Redesigning an antibody Fv against a cyanobacterial helix-turn-helix protein

The target is a helix-turn-helix domain-containing protein from Cyanobacteriota.

Target sequence: MEPNEFCRRWVDMPPDERGYYKACVKALAQATGLSERTVEGWGKDFTKRPEYVLNILRKEDIINQIRQLVLPPDAIKE

Starting antibody Fv, with heavy and light chains each numbered sequentially: VH: EVQLVESGGGLIQPGGSLRLSCAASGLTVSDYAMSWVRQAPGKGLEWVSVLYRRRPTQYAGSVKGRFTISRDNSKNTLYLQMNSLRAEDTAVYYCAREAVTYDNGVWGQGTTVTVSS VL: DIQMTQSPSSLSASVGDRVTITCRASQSVGYYLNWYQQKPGKAPKLLIYAADDLASGVPSRFSGSGSGTDFTLTISSLQPEDFATYYCQQTYDASTSTFGPGTKVDIK

This is the structural model for those sequences.
């Protein structure tokens, strides 16, 4: 799973608002166990990531889906 | 066609109040983060405020406590209420949809506020 | 607040010249940096978003580069219509946005 797809699914923020990139960096660092500085090195779309990151994020995506089955997601309101 | 049209600028004395309006067409103001940006005569651009969809409203330190950004969804209009105006608030005020990660930014033509005794 | 600086503050160049303008942020803004063109009496026009993405309808002679703290706007071959002031803007921080002080480009 590519990092930008992971962020689109699990970062609870509109991607067109300020702070989305920072939230993505934080979420990816947390999911991979890597530093935020390392994640920032993957470029603006995170496409320059190491290949092994794809498998980690796929597994984290599955874990997050399981979490949703246990806890109902909150509605996002403006 | 997406369009933002500012109005409500004018000449006001220091300490006065003024409300700017930004009428939108071709976009729904409640769907996007909306900003005010100002430019004093002969000076650069200064961000003033942003109204987010779901996040806390933010203000530049120079206007916090005096200015209030808001919207009226039924009129598809963004507002800037300016209180306790000072000479340094003299500027052209632009309404804008922010471009952050997409080529979707839109700016109005601006409205002029002059604060002078 | 994230401070933005621009260099040079002004420049004069001839039609056909390659023009380079720099923008520096006081702390990392990732790729969240816009470039605007503004002509006298007009609203700013978006040229570049996300550091290096060209806005729709903007000529290909404009390009952006950089990430983190150091950013560059390049005009590969200056045209008469490029006489303007150019601003960078960081859009990284959710609390505040800041613009650079501007770079005025004059034709020799």

All structures and binding effects here come from computation rather than measurement.

The first candidate, light D52Y/T96Y, comes out level with the starting Fv in the prediction. Light D52 gives up its salt bridge to target K44, but the new tyrosine rests against that lysine, which may compensate. Light position 96 hydrogen-bonds to target R18 through its backbone, so that bond survives a new side chain. The starting Fv remains the working design.

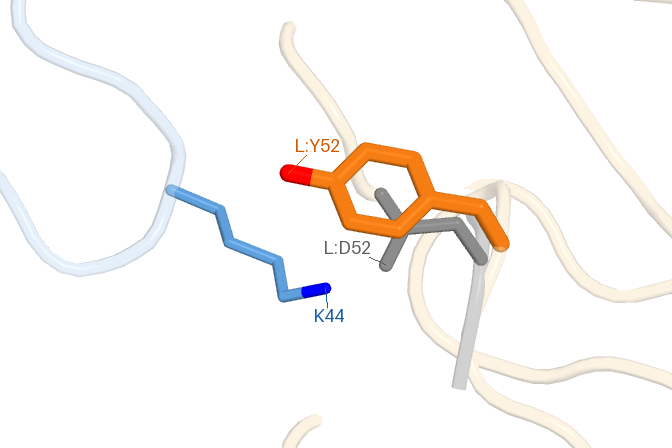
Light D52Y beside target K44, with the old side chain gray, the new one orange and the target blue. Each close-up shows one of several predicted models, with close polar atoms joined by dashes; the description keeps to bonds found in a majority of the models.

Heavy S30Y/R54W is a poorer predicted binder. Heavy S30 has no steady contact with the target, and heavy R54, in CDR-H2, only grazes target M13, P14, E17 and K77. Large aromatic rings may be hard to accommodate at this edge, but the candidate has no reliable bound structure against which to check that idea.

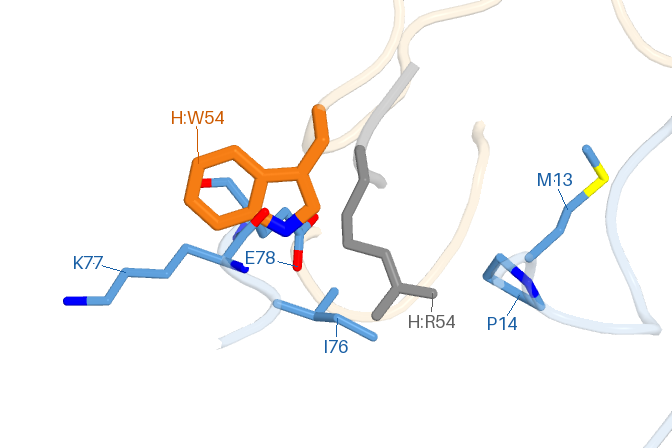
Heavy R54W, laid onto the working design's pose, near target M13, P14 and K77.

Heavy V50R with light Y92A/S97P comes out behind in the prediction. In the working design, light Y92 of CDR-L3 lies against target Y21 and K22, while light S97 and, faintly, heavy V50 touch target R18. The candidate's placement is uncertain. Losing the aromatic ring, constraining the loop with proline and putting a positive charge near target R18 are all plausible costs.

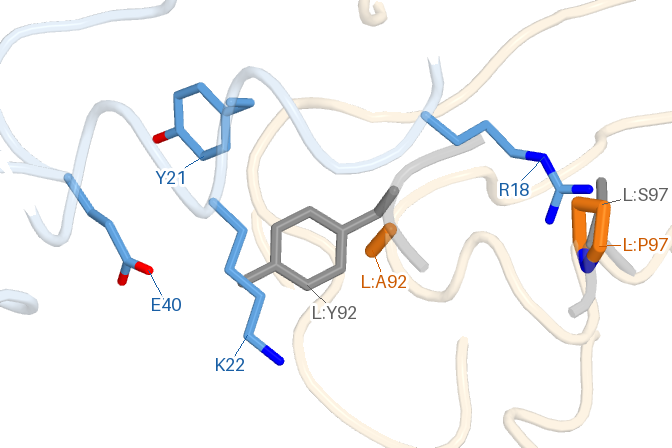
Light Y92A/S97P, overlaid on the working design's pose, with target R18, Y21 and K22.

Pairing heavy T101S with light D53L gives a poorer predicted binder. Beforehand, heavy T101 hydrogen-bonds to the backbone of target P15, and light D53 forms a salt bridge with target K44. Serine keeps a hydroxyl, whereas leucine cannot pair with a charge, so the light change is the likelier cause, although no dependable structure confirms it.

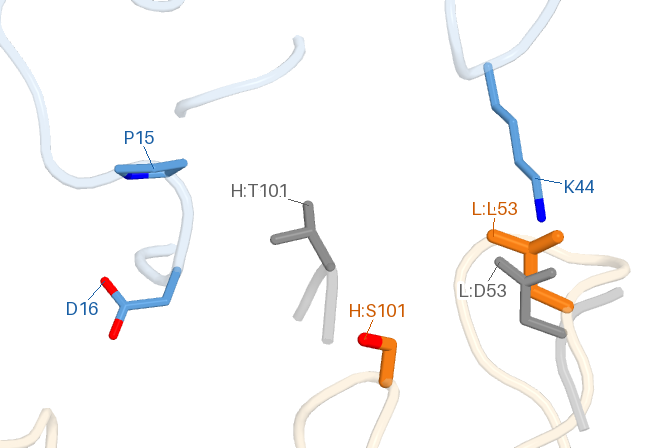
Light D53L and heavy T101S, placed on the working design's pose, with target P15, D16 and K44.

Heavy Y52F with light A94S is a better predicted binder and becomes the working design. Without its hydroxyl, the heavy 52 ring stays against target E17 but leaves R18, and light S94 only brushes target R18, G19 and K22. Salt bridges appear elsewhere: heavy R55 to target E17, heavy R97 to target D16, and light D93 to target K22. The gain may come from this improved charge pairing, though neither change can be credited alone.

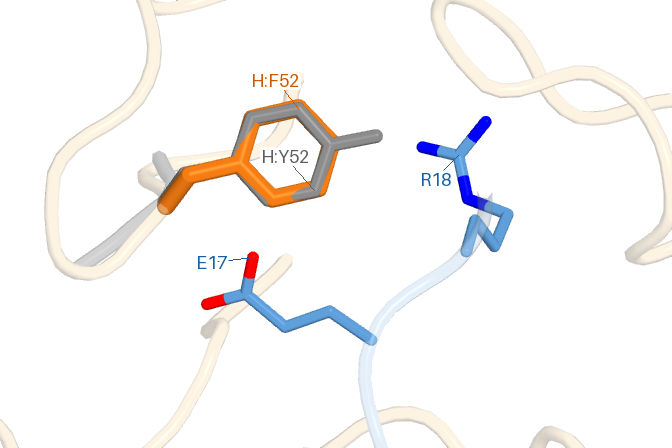
Heavy Y52F next to target E17 and R18.

With heavy R53T/T101S, the prediction puts the candidate far behind. Heavy R53 leans on target P14 and bonds to target E17 through its own backbone, while heavy T101 now hardly reaches target P15. Both replacements are smaller, but the new contacts cannot be established, and the old ones do not explain so large a drop.

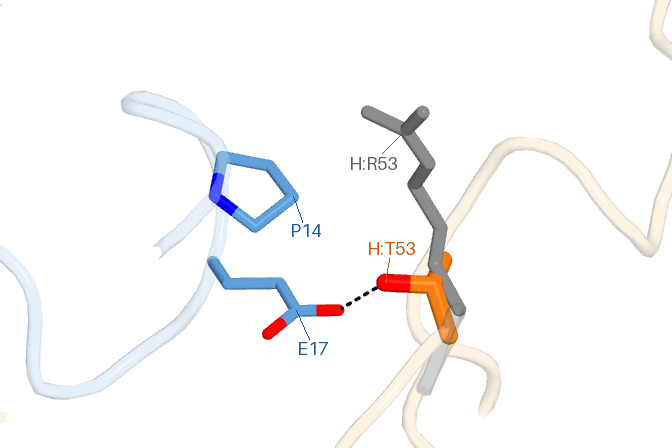
Heavy R53T with target P14 and E17.

Heavy A33S/F52Y is a poorer predicted binder. Heavy A33 and F52 both press against target E17, and each change adds a hydroxyl to a nonpolar side chain. Burying a hydroxyl without a partner is costly, which might apply at heavy 33; tyrosine at heavy 52 already fits in the starting Fv. Without a trustworthy pose, this remains a guess.

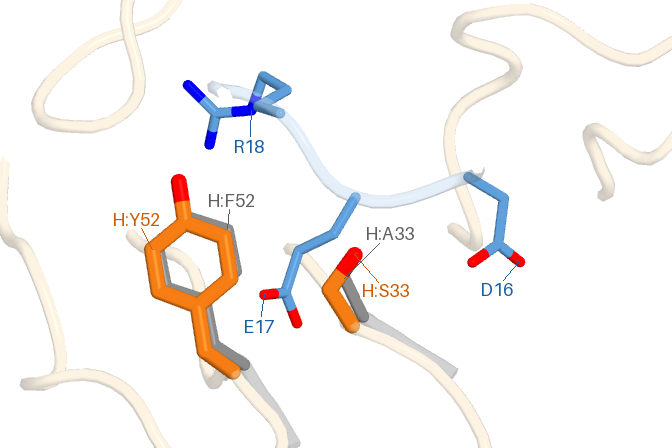
Heavy A33S/F52Y near target D16, E17 and R18.

Heavy F52Y with light S94D leaves the prediction about unchanged, and neither change is kept. The tyrosine sits against target E17 as the phenylalanine does, and light D94 only skims target R18. Heavy R97 loses its salt bridge to target D16, while heavy T101 regains its bond to the target P15 backbone. Either ring therefore seems acceptable at heavy 52, which casts more suspicion on heavy A33S in the previous candidate.

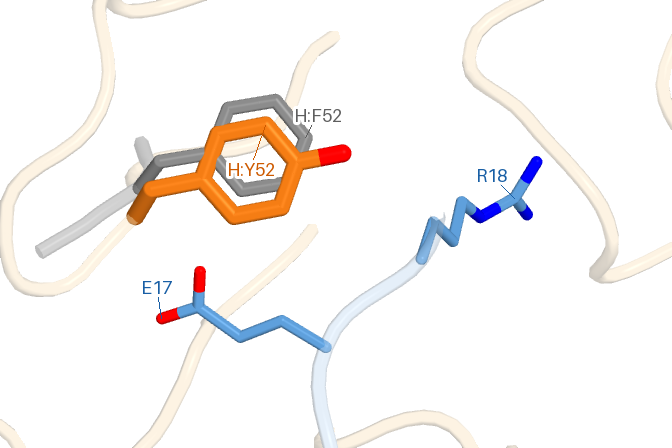
Heavy F52Y alongside target E17 and R18.

Heavy T101S/Y102E with light Y31F comes out ahead in the prediction, and all three changes are carried forward. In CDR-H3, heavy Y102 had rested on target P15 and D16, but neither heavy S101 nor E102 keeps a steady contact. Light F31 covers target G43 and K44 as the tyrosine did, so that contact needs no hydroxyl. The contacts offer no clear reason for the gain, though they suggest that the heavy 102 ring is dispensable.

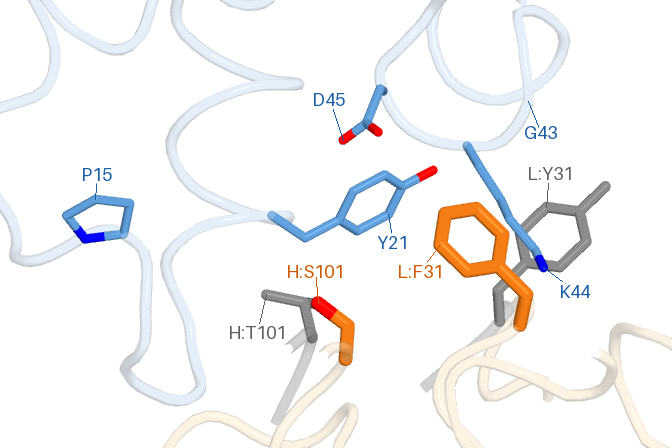
Light Y31F and heavy T101S with target P15, Y21, G43 and K44.

Heavy V50E/V100T makes a far poorer predicted binder. In the working design, heavy V100 lies across target E17 and R18, and heavy V50 just reaches R18. An acid near an arginine sounds attractive, but charged side chains also have hydrocarbon stems that suit nonpolar neighbours. Making both valines polar may spoil that fit, although the candidate cannot be placed with confidence.

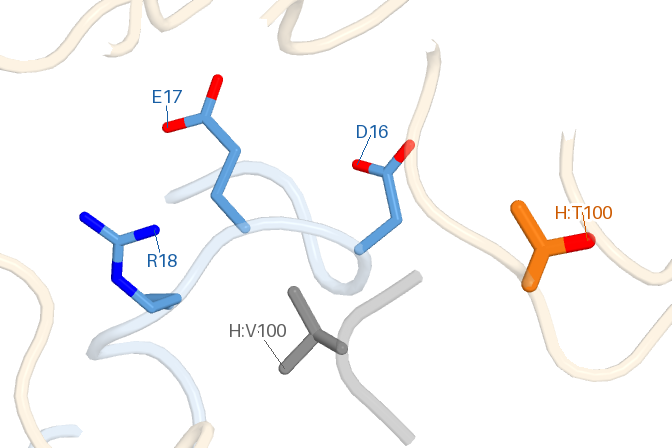
Heavy V100T, superimposed on the working design's pose, with target D16, E17 and R18.

Heavy A33S/R55K falls far behind in the prediction. Heavy K55 keeps the arginine's hydrogen bond to the target R18 backbone, but loses both the contact with target M13 and the salt bridge to target E17. Heavy S33 also touches E17 less than alanine does. Positive charge alone seems insufficient at heavy 55, where arginine's longer reach and broad guanidinium group serve several partners, though the serine may share the blame.

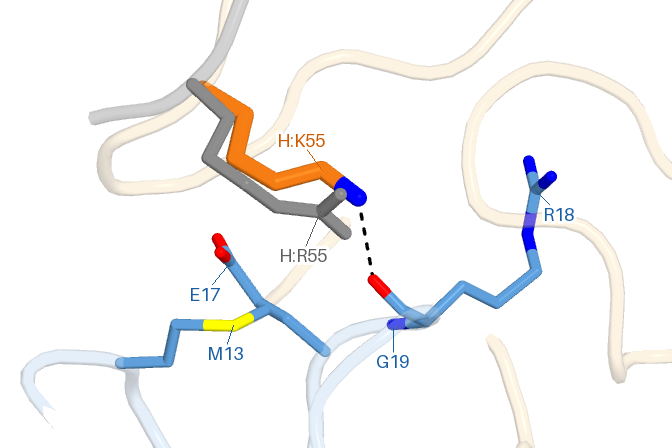
Heavy R55K among target M13, E17, R18 and G19.

Light D52E/S94R is a much poorer predicted binder. The first change lengthens the acid paired with target K44. The second puts a large positive side chain where light S94 lightly touches target R18, G19 and K22. Crowding or repulsion near those basic residues is a reasonable suspicion, but the bound arrangement is too uncertain to show it.

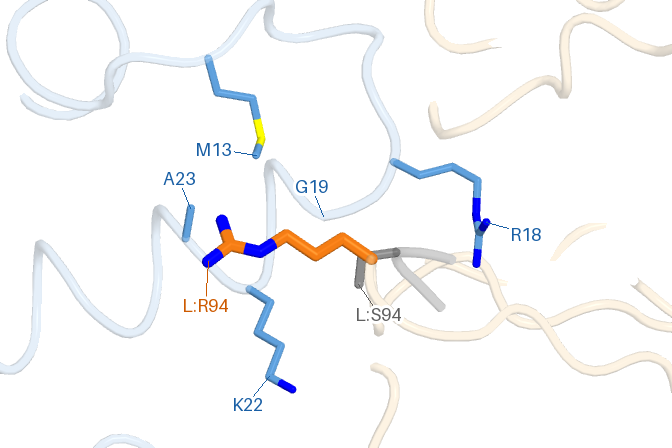
Light S94R near target R18, G19 and K22.

Heavy R53T with light Y32V comes out ahead in the prediction and becomes the working design. Heavy T53 gives up the contact with target P14, keeps the backbone bond to target E17 and adds a side-chain hydrogen bond to it, a job suited to threonine's hydroxyl. Light V32 still meets target Y21 despite its smaller size, and light Y92 regains a backbone bond to target G19. The working design now holds both heavy R53T and T101S, the pair that fared so badly earlier, so their effect appears to depend on the changes around them.

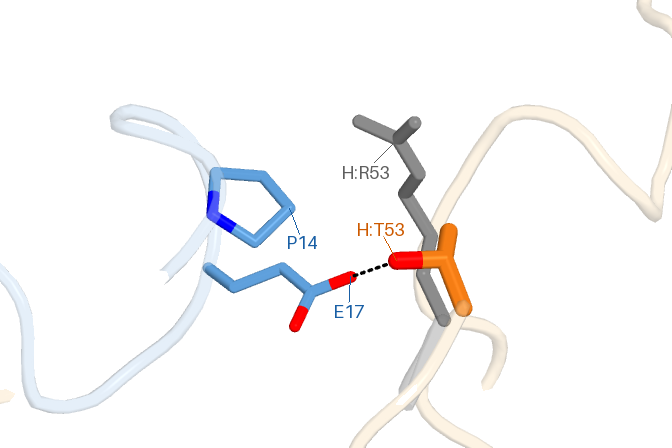
Heavy R53T beside target P14 and E17.

Light D52Q/Y92L yields a far poorer predicted binder. Light L92 preserves the backbone bond to target G19 and the contacts with target Y21 and K22. Neutral light Q52, however, lets go of target K44, light A50 loses its backbone bond to that lysine, and heavy R55 loses its salt bridge to target E17. A looser hold on K44 may matter, since the tolerated tyrosine at light 52 still touched it, but leucine may also be an inadequate substitute for the ring.

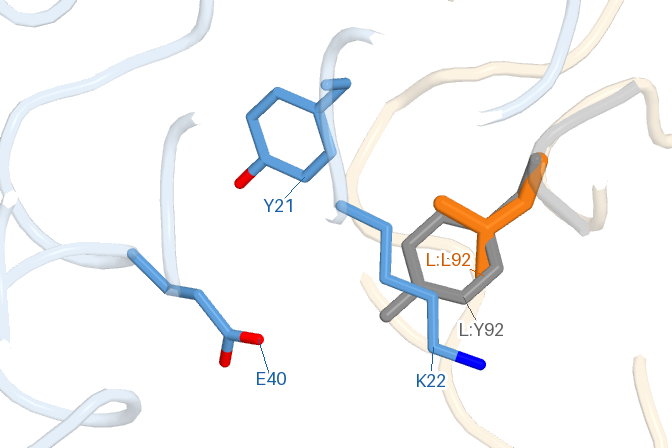
Light Y92L with target Y21, K22 and E40.

Heavy V29I/T57P with light T91L finishes about even in the prediction and is not adopted. Neither heavy position has a steady target contact before or after, and light L91 rests on target R18 as the threonine does. Shifts elsewhere may cancel out: heavy S101 gains a bond to the target P15 backbone, for example, while heavy R97 loses its salt bridge to target D16.

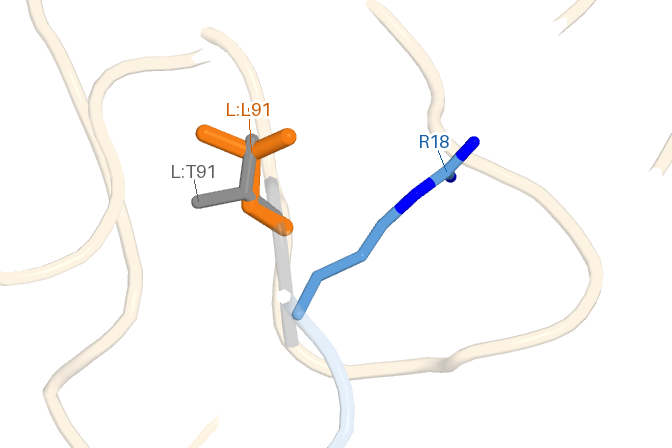
Light T91L next to target R18.

Combining heavy V50P/R55K with light F31Y leaves the candidate far behind in the prediction. Heavy K55 again keeps only the bond to the target R18 backbone, losing target M13 and E17. Heavy V50 by now sits against target R18, which proline scarcely reaches, and light Y31 keeps target K44 while trading Y21 for G43. The recurring losses point toward heavy R55K, although it is never tested alone.

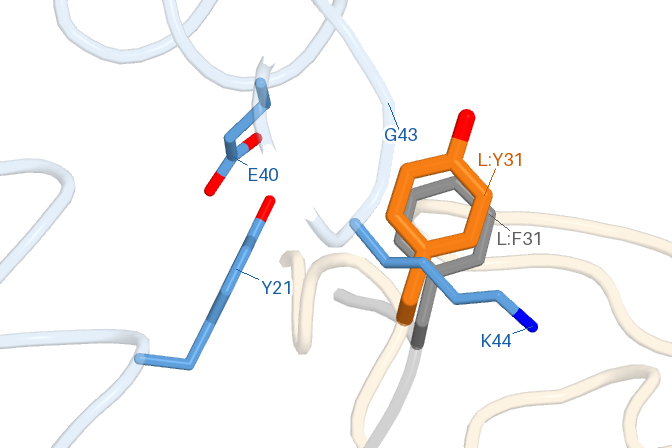
Light F31Y among target Y21, E40, G43 and K44.

Light F31V/Y92W is a poorer predicted binder. Light V31 still touches target Y21 and K44, and light W92 still lies against target Y21 and K22, but its backbone no longer bonds to that of target G19. The bulkier ring may displace the loop, or valine may cover less surface than phenylalanine; this candidate cannot separate the two.

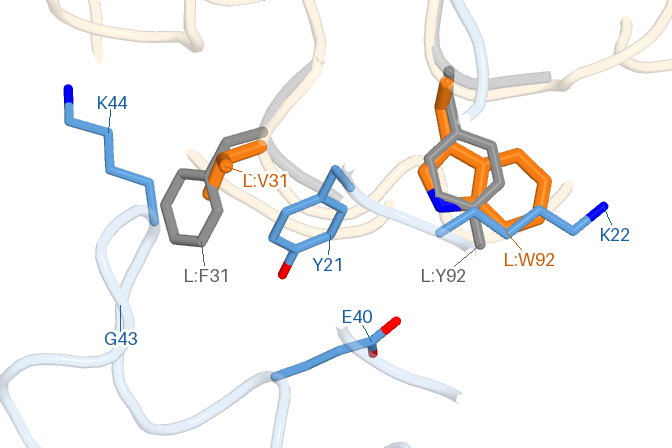
Light F31V/Y92W with target Y21, K22 and K44.

The best design overall is the working design reached with heavy R53T and light Y32V. In all it carries heavy Y52F/R53T/T101S/Y102E and light Y31F/Y32V/A94S. It is a far better predicted binder than the starting Fv, and its interface is modelled with confidence.

Final sequence: VH: EVQLVESGGGLIQPGGSLRLSCAASGLTVSDYAMSWVRQAPGKGLEWVSVLFTRRPTQYAGSVKGRFTISRDNSKNTLYLQMNSLRAEDTAVYYCAREAVSEDNGVWGQGTTVTVSS VL: DIQMTQSPSSLSASVGDRVTITCRASQSVGFVLNWYQQKPGKAPKLLIYAADDLASGVPSRFSGSGSGTDFTLTISSLQPEDFATYYCQQTYDSSTSTFGPGTKVDIK

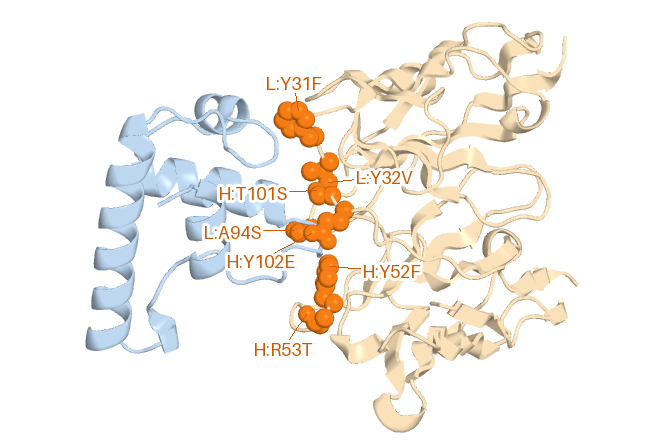
The whole final complex, with the target pale blue, the binder pale orange and side chains that differ from the start as orange spheres.

The predictions favor a binder that surrounds the target loop from D12 to G19 with complementary charges and nonpolar support. Heavy R54, R55 and R97 pair with target D12, E17 and D16 respectively, and heavy E98 pairs with target R18. Around target E17, the favored set is a small heavy A33, an aromatic ring at heavy 52 and, in the final context, a hydrogen-bonding heavy T53. Heavy W47, V50 and V100 supply nonpolar surface for target R18.

On the light chain, the predictions favor acids facing the target's lysines, with light D52 and D53 at K44 and light D93 at K22. Hydrophobic light F31 and V32 meet target Y21, and light Y92 covers target Y21 and K22 while its backbone bonds to G19.

They disfavor lysine at heavy 55, serine at heavy 33, a charged residue or proline at heavy 50, and alanine, leucine or tryptophan at light 92. On thinner evidence, they also argue against leucine at light 53, arginine at light 94 and threonine at heavy 100. Every candidate combines changes, so these preferences are inferences, firmest where the same position gives a similar predicted result in different company.